Designing a nanobody against a bacterial 4Fe-4S ferredoxin-type domain-containing protein

The target was a bacterial 4Fe-4S ferredoxin-type domain-containing protein, with this sequence: MVVITDECINCSACVDECENSAIYNAGEEFQLNGTTNAPLSEDYTFIVPELCTDCKSCIDVCAVSAIVEQ

The starting nanobody, numbered sequentially rather than by an antibody scheme, was: EVQLVESGGGLVQPGGSLRLSCAASGRTDNILSMGWYRQAPGKGRELVAGIDVRRGKTGYADSVKGRFTISRDNAKNTLYLQMNSLRPEDTAVYYCAFNILSYIDGRRRVPKYWGQGTLVTVSS

This is the structural model for those sequences.
């Protein structure tokens, strides 16, 4: 499982990298099955678990190494 | 609408220093984060340093840690990058970018705005 830690600085590089569009900016509303949902975090970039396929391509684009496997 | 203008680039010898500035104008009241990126010829654009505005947290790419320092002047909406101990591999066009929380089409979104870039050349 891939998670974003509080080392994140909200640069948004990982948002564009995710081919499943599972990563959103802090405070951003997101779409899940056509329904608008409240942001899962107000503080830093977050992953929507239901949309994540655990491909891990986002880990390499994070320059501050805030994205880790659990 | 936000407009970003970088300045401070130039030619410098290895081991030298430069300070880049990024002046922001327009609507800057909801900045989530700020950053410096660079793009060397034939390469992709990469994050160099960033600031999470709300938490005050800074972050750096491993390649520049200990040499570059990001800072801001909140009163002037200006972002800075102090670059010390410059190396030829730091040669690139440097861009600033701001991520700004906005309400667009009834949704909270975070668009990213870019400057036009300033060239830094490190060469003997």
């Amino acid at each position: 499982m891939v998670v974003i830690t509080d080392e994140c600085i909200n640069c948004s590089a990982c948002v564009d990298e995710c081919e499943n569009s599972a990563i959103y900016n802090a405070g951003e509303e997101f779409q899940l099955n056509g329904t608008t949902n409240a942001p899962l975090s107000e503080d830093y970039t977050f992953i929507v678990p239901e949309l994540c396929t655990d491909c891990k391509s986002c880990i390499d684009v994070c320059a501050v190494s805030a994205i880790v496997e659990q | 609408e936000v407009q970003l203008v970088e300045s401070g680039g130039g030619l410098v010898q290895p081991g030298g220093s430069l300070r880049l500035s990024c002046a922001a104008s327009g609507r800057t009241d909801n900045i989530l984060s700020m950053g410096w990126y660079r793009q060397a010829p034939g390469k992709g654009r990469e994050l160099v340093a960033g600031i999470d505005v709300r938490r005050g947290k800074t972050g750096y790419a491993d390649s520049v840690k200990g040499r570059f320092t990001i800072s801001r002047d909140n009163a002037k909406n200006t972002l800075y990058l102090q670059m010390n101990s410059l190396r030829p591999e730091d040669t690139a066009v440097y861009y600033c970018a701001f991520n700004i929380l906005s309400y667009i089409d009834g949704r909270r979104r975070v668009p990213k705005y870019w400057g036009q870039g300033t060239l830094v050349t490190v060469s003997s």

All structures and binding effects described here were computed with a model, and none was measured.

The first variant carried R108N in the nanobody's CDR3, and predicted binding was essentially unchanged. Arg108 had formed a salt bridge with the target's Glu42 and hydrogen bonds with its Gly27 and Glu29, whereas Asn108 only brushed that loop. Those contacts apparently added little net benefit. The starting design remained the reference, the best design so far.

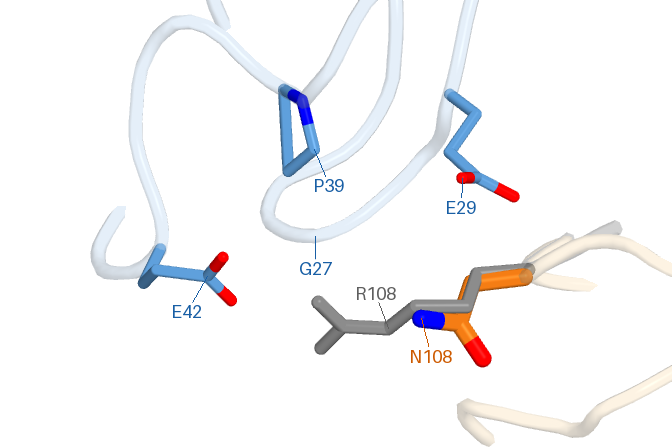
R108N is shown with target Gly27, Glu29 and Glu42, the old side chain in gray, the new one in orange and the target's residues in blue. Only one of the repeated predictions is pictured each time, with dashes for its possible hydrogen bonds; a bond that most other predictions lack is treated as absent in the text.

Next came S33F in CDR1 with D52N in CDR2, and predicted binding improved. Ser33 had contacted only the target's Asn10, while Phe33 lay across Ile9, Asn10 and Cys11. Asn52 kept the aspartate's contacts and added a hydrogen bond to the target's Cys8 backbone, and the binder's Arg54 and Arg55 now reached target Asp43. Broader packing or one less negative charge facing an acidic target may have helped, but neither replacement was tested alone. This variant became the reference.

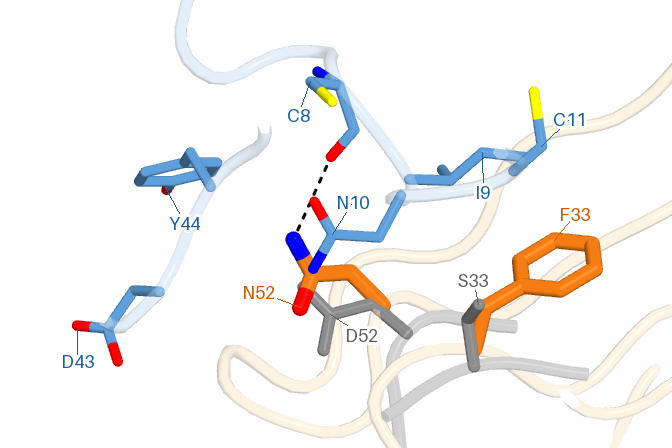
S33F and D52N are shown with target Cys8 to Cys11, Asp43 and Tyr44.

With F33K in CDR1, predicted binding was greatly reduced. Lys33 touched the same target residues as Phe33, namely Ile9, Asn10 and Cys11, so the contacts alone did not explain the drop. A flexible, charged chain probably covered this uncharged patch less favorably than an aromatic ring. Phe33 stayed.

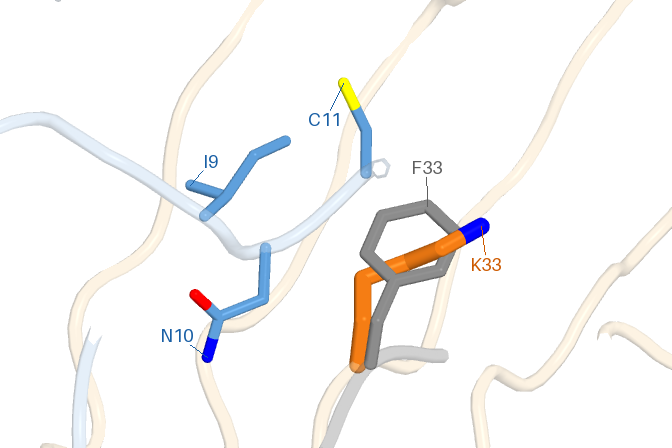
F33K is shown against target Ile9, Asn10 and Cys11.

The CDR2 replacement R55V improved predicted binding. Arg55 had rested against the target's Asp43 and Tyr44 and formed a salt bridge with the aspartate. Val55 kept both packing contacts without the charge. A compact side chain has less freedom to lose on binding, which may have outweighed the salt bridge. Val55 was carried forward in the new reference.

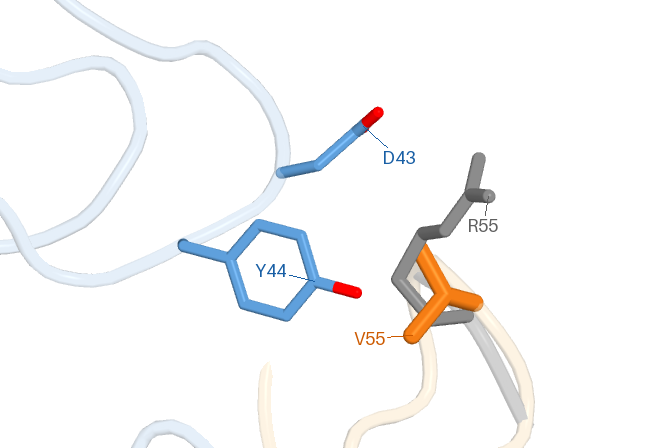
R55V is shown beside target Asp43 and Tyr44.

Combining G50P and G59A, both in CDR2, reduced predicted binding. Pro50 pressed against the target's Ile9, which glycine had only grazed, while position 59 stayed at the fringe near target Val64. The binder's Asn52 lost a hydrogen bond that it made in the reference to the target's Asp43 backbone. Replacing one or both glycines may have shifted CDR2, and both glycines were retained.

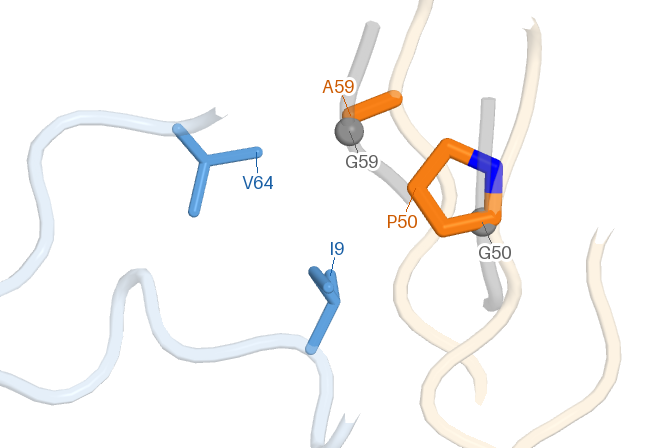
G50P and G59A are shown with target Ile9 and Val64.

The next variant paired N52T in CDR2 with N99H in CDR3, and predicted binding was sharply reduced. In the reference, Asn52 hydrogen-bonded to the target's Asn10 and to its backbone at Cys8 and Asp43, while Asn99 bonded to target Asn10 and Ser12. The variant could not be placed reliably on the target. Threonine may have been too short to maintain the Asn52 network, although this pair could not separate the two effects.

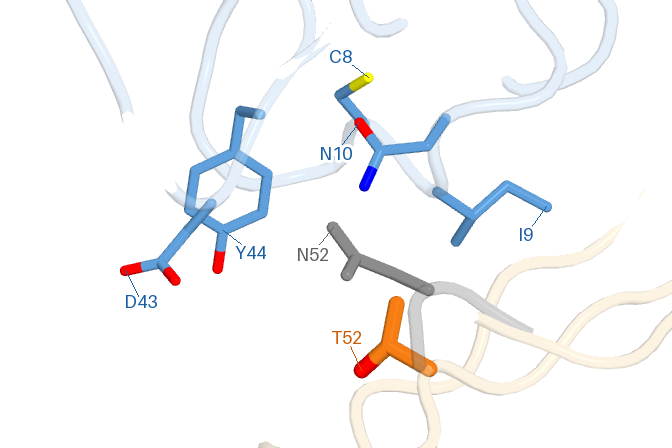
N52T is shown with target Cys8, Ile9, Asn10 and Asp43.

R54E in CDR2, together with L101I in CDR3, greatly reduced predicted binding. Arg54 had made a salt bridge with the target's Asp43 and a hydrogen bond to its Glu42 backbone. Glu54 instead put a negative charge beside that aspartate, and Ile101 lost the leucine's contact with target Gly27. Repulsion was a plausible cause, with the lost packing possibly adding to it. Neither replacement was kept.

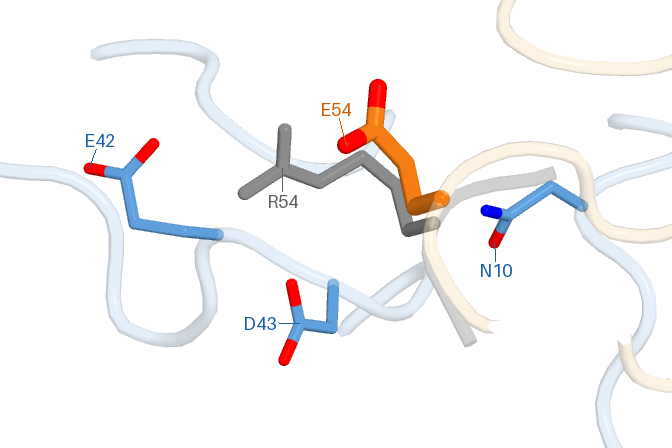
R54E is shown near target Asn10, Glu42 and Asp43.

When N52F was made alone in CDR2, predicted binding was severely reduced. No dependable arrangement of the complex emerged. A phenyl ring cannot reproduce the amide's hydrogen bonds to target Cys8, Asn10 and Asp43, and it was probably too bulky for the space between them.

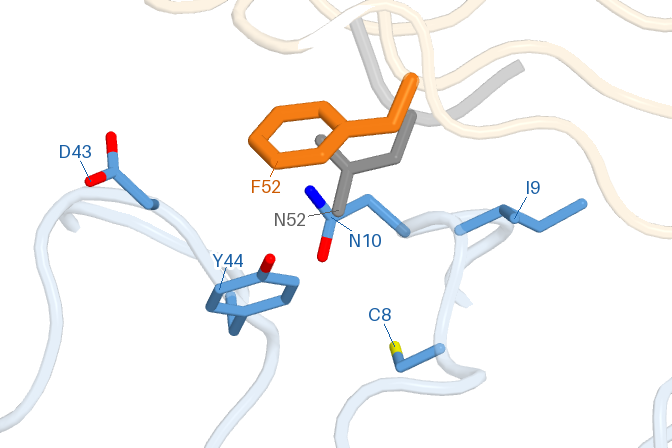
N52F is shown among target Cys8, Ile9, Asn10, Asp43 and Tyr44.

Three CDR3 replacements, N99H, I100L and R108N, together improved predicted binding. His99 preserved the hydrogen bonds to the target's Asn10 backbone and Ser12 and added packing against Cys11. Position 100 made no lasting contact before or after. Asn108 gave up the salt bridge to target Glu42, but kept the bond to Gly27 and engaged Glu29. Nearby, the binder's Lys112 traded a hydrogen bond to the target's Cys11 backbone for a salt bridge with Asp16.

No single replacement could take the credit, though the tolerance of His99 here suggested that Thr52 had been the problem earlier. All three entered the reference.

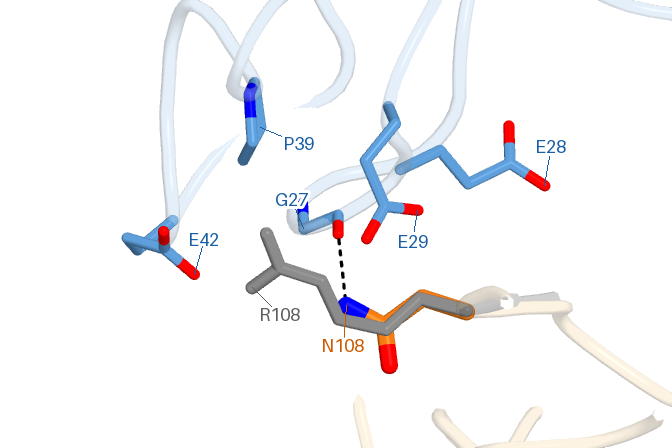
R108N is shown with target Gly27, Glu28, Glu29 and Glu42.

V110Y, also in CDR3, reduced predicted binding. Tyr110 lay against the target's Asn25 and Glu28, just as valine had, but the binder's Leu32 lost its contact with target Ala26, and its Leu101 and Asn108 lost theirs with target Gly27. The larger ring may have held this target loop away from its other partners. Val110 was retained.

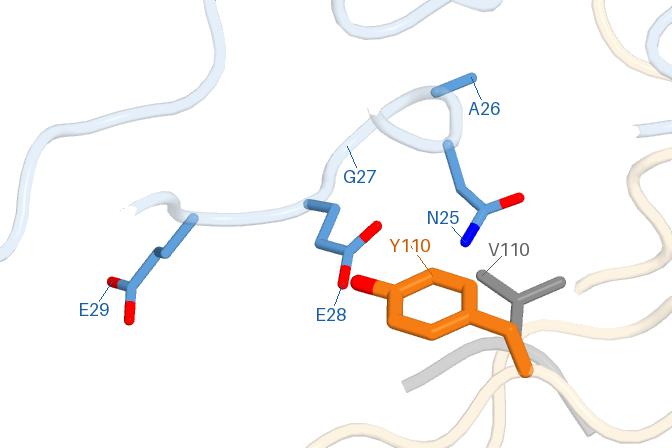
V110Y is shown along the target loop from Asn25 to Glu29.

For L32E in CDR1 with N108R and V110L in CDR3, the result was a large reduction in predicted binding. Leu32 had touched the target's Ala26 and bonded through its own backbone to target Asn10, whereas Glu32 held no stable contact. Arg108 no longer engaged target Glu29, and Leu110 kept Asn25 but lost Glu28. The salt bridge from the binder's Arg54 to target Asp43 also disappeared. The damage may have been shared among the three, and the reference stood.

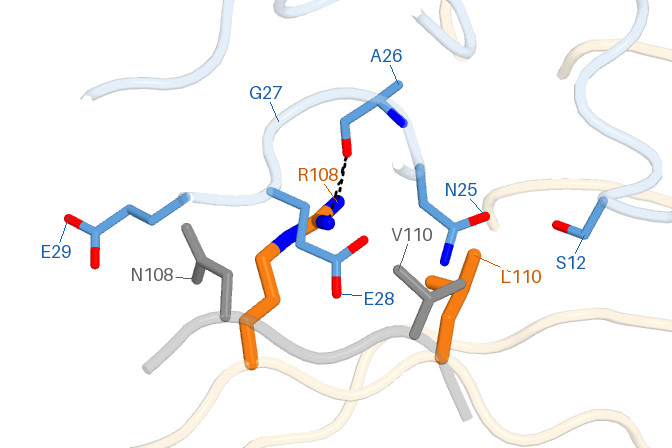
N108R and V110L are shown with target Ser12 and Asn25 to Glu29.

Another variant combined L32K in CDR1 with G50N and N52R in CDR2, and predicted binding was greatly reduced. Its placement was too uncertain for new contacts to be read. Larger side chains at positions 50 and 52 may have crowded the target's Ile9 and disrupted the Asn52 hydrogen bonds, though the loss of Leu32 could also have mattered.

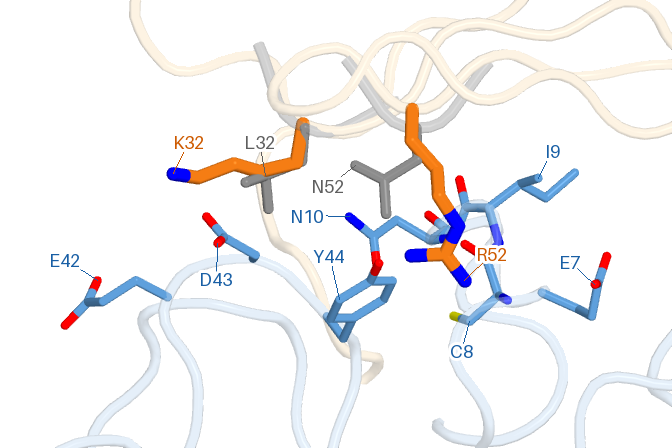
N52R and L32K are shown near target Glu7 to Asn10 and Glu42 to Tyr44, with the variant laid onto the reference's pose.

The CDR2 pair N52Y and R54S strongly reduced predicted binding, again leaving no trustworthy model of the complex. In the reference, both positions held the target's Asp43, Asn52 by a hydrogen bond to its backbone and Arg54 by a salt bridge. Tyrosine was probably too large for the first role, and serine lacked the charge for the second.

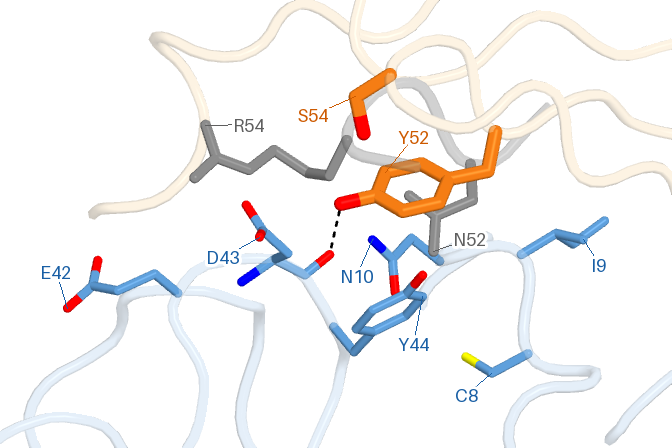
N52Y and R54S are shown with target Cys8 to Asn10 and Glu42 to Tyr44.

With N52R in CDR2 and R107V in CDR3, predicted binding was sharply reduced. Arg52 bonded to the target's backbone at Asp6 and Cys8 and lay against Ile9, Asn10 and Tyr44. However, the asparagine's bonds to target Asn10 and Asp43 were gone, as were the binder's Arg54 contacts with Asp43 and its Leu32 backbone bond to Asn10. Position 107 stayed marginal, so the likelier explanation was that arginine made its contacts at the expense of better ones. The reference stayed as it was.

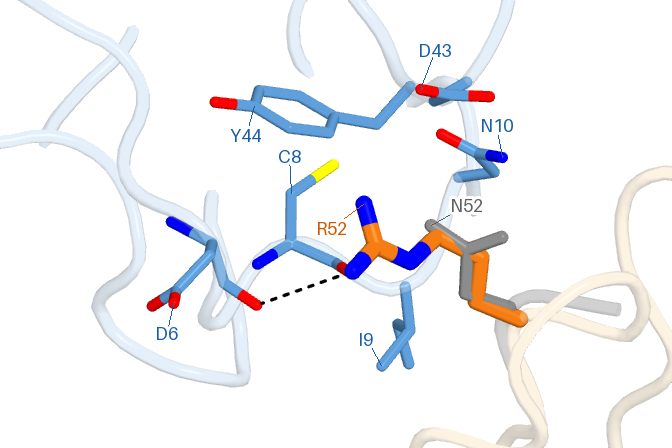
N52R is shown with target Asp6, Cys8, Ile9, Asn10, Asp43 and Tyr44.

The single CDR3 replacement K112M greatly reduced predicted binding. Lys112 had formed a salt bridge with Asp16 in a target helix, while Met112 merely skimmed target Cys11. Methionine is similar in length but neutral, so the result pointed to the charge. New contacts from the binder's His99 to target Cys11 and Ser12 did not compensate, and Lys112 was kept.

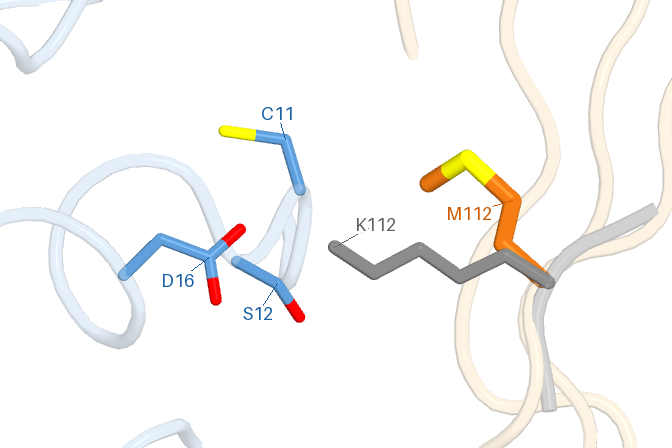
K112M is shown near target Cys11, Ser12 and Asp16.

L32D and F33H in CDR1, joined by L101I in CDR3, reduced predicted binding. Asp32 hydrogen-bonded to the target's Asn10, and His33 to its Ile9 backbone. In exchange, the three positions lost their packing against target Ala26, Ile9 and Gly27, respectively, and the binder's Arg54 lost its salt bridge. The new polar contacts apparently did not repay those losses, and none of the three was adopted.

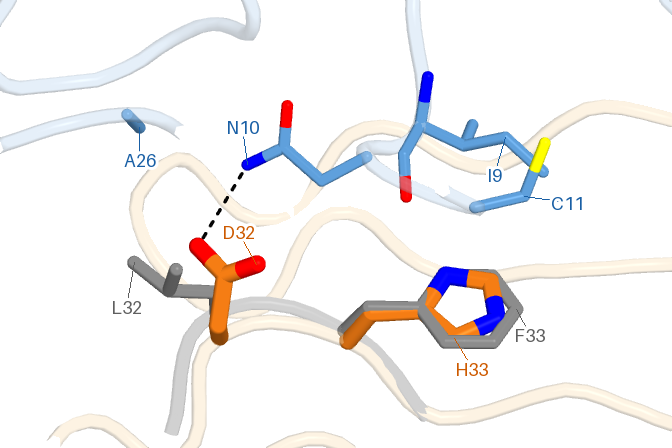
L32D and F33H are shown with target Ile9, Asn10, Cys11 and Ala26.

G50A in CDR2 reduced predicted binding. The added methyl group packed against the target's Ile9, which Gly50 had scarcely reached, and no lost contact accounted for the result. Taken with the proline and asparagine variants, it suggested that this position had little room for a side chain. Gly50 stayed.

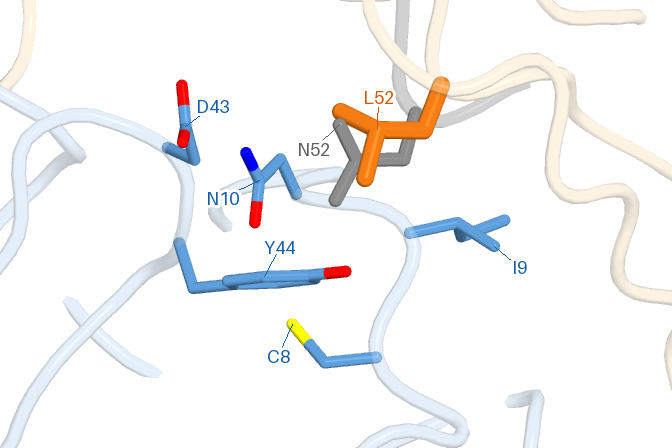
N52L is shown with target Cys8, Ile9, Asn10, Asp43 and Tyr44.



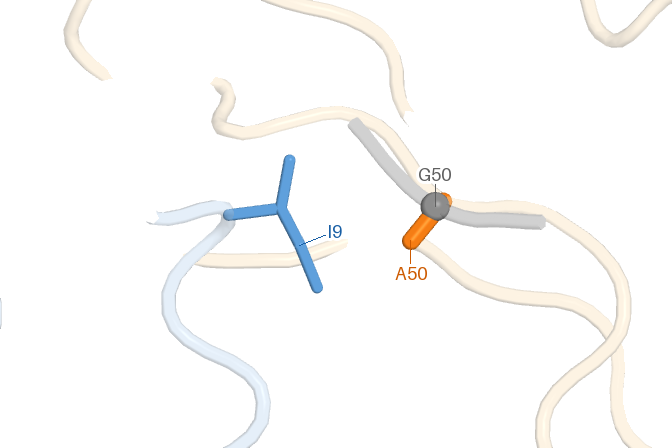
G50A is shown beside target Ile9.

Just before G50A, and against the same reference, N52L in CDR2 had been paired with R109G in CDR3, and predicted binding was greatly reduced. That complex could not be modelled with confidence. Arg109 had only grazed the target's Glu28, so suspicion fell on leucine, which is close to asparagine in size but lacks its hydrogen-bonding amide. A looser CDR3 could not be excluded.

The best design overall carried S33F, D52N, R55V, N99H, I100L and R108N. Its predicted binding was greatly improved over the start, its interface was modelled with confidence, and its sequence was: EVQLVESGGGLVQPGGSLRLSCAASGRTDNILFMGWYRQAPGKGRELVAGINVRVGKTGYADSVKGRFTISRDNAKNTLYLQMNSLRPEDTAVYYCAFHLLSYIDGRNRVPKYWGQGTLVTVSS

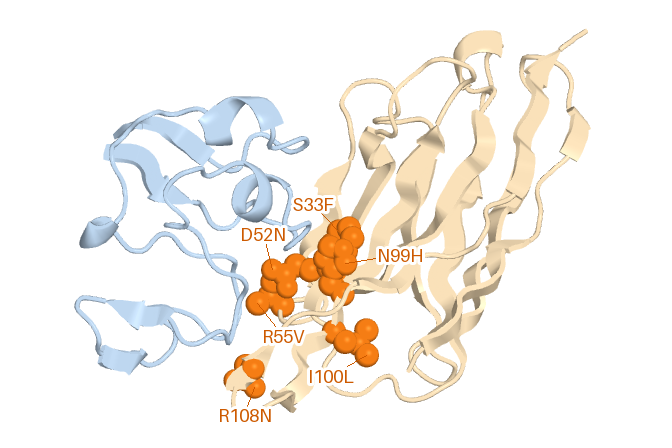
The whole final complex is shown with the target in pale blue, the binder in pale orange and the side chains that differ from the start as orange spheres.

The predictions favored a binder that covered the target's Cys8 to Ser12 loop with an aromatic Phe33, a small hydrogen-bonding Asn52 and a polar residue such as His99, with Gly50 leaving room beside target Ile9. They favored positive charges at Lys112, facing target Asp16, and probably at Arg54, facing Asp43. The binder's Lys57 also paired with target Glu7 but was never varied. Not every salt bridge was needed, since valine did better than arginine at position 55 and asparagine served at 108. Along the target's Asn25 to Glu29 loop, the favored design used the modest nonpolar side chains of Leu32, Leu101 and Val110.

The predictions argued against bulky or nonpolar residues at binder position 52, lysine at 33, a side chain at 50, a large ring at 110 and loss of the charge at 112. Acidic residues at 32 and 54 also appeared unfavorable, although that evidence came only from combined replacements.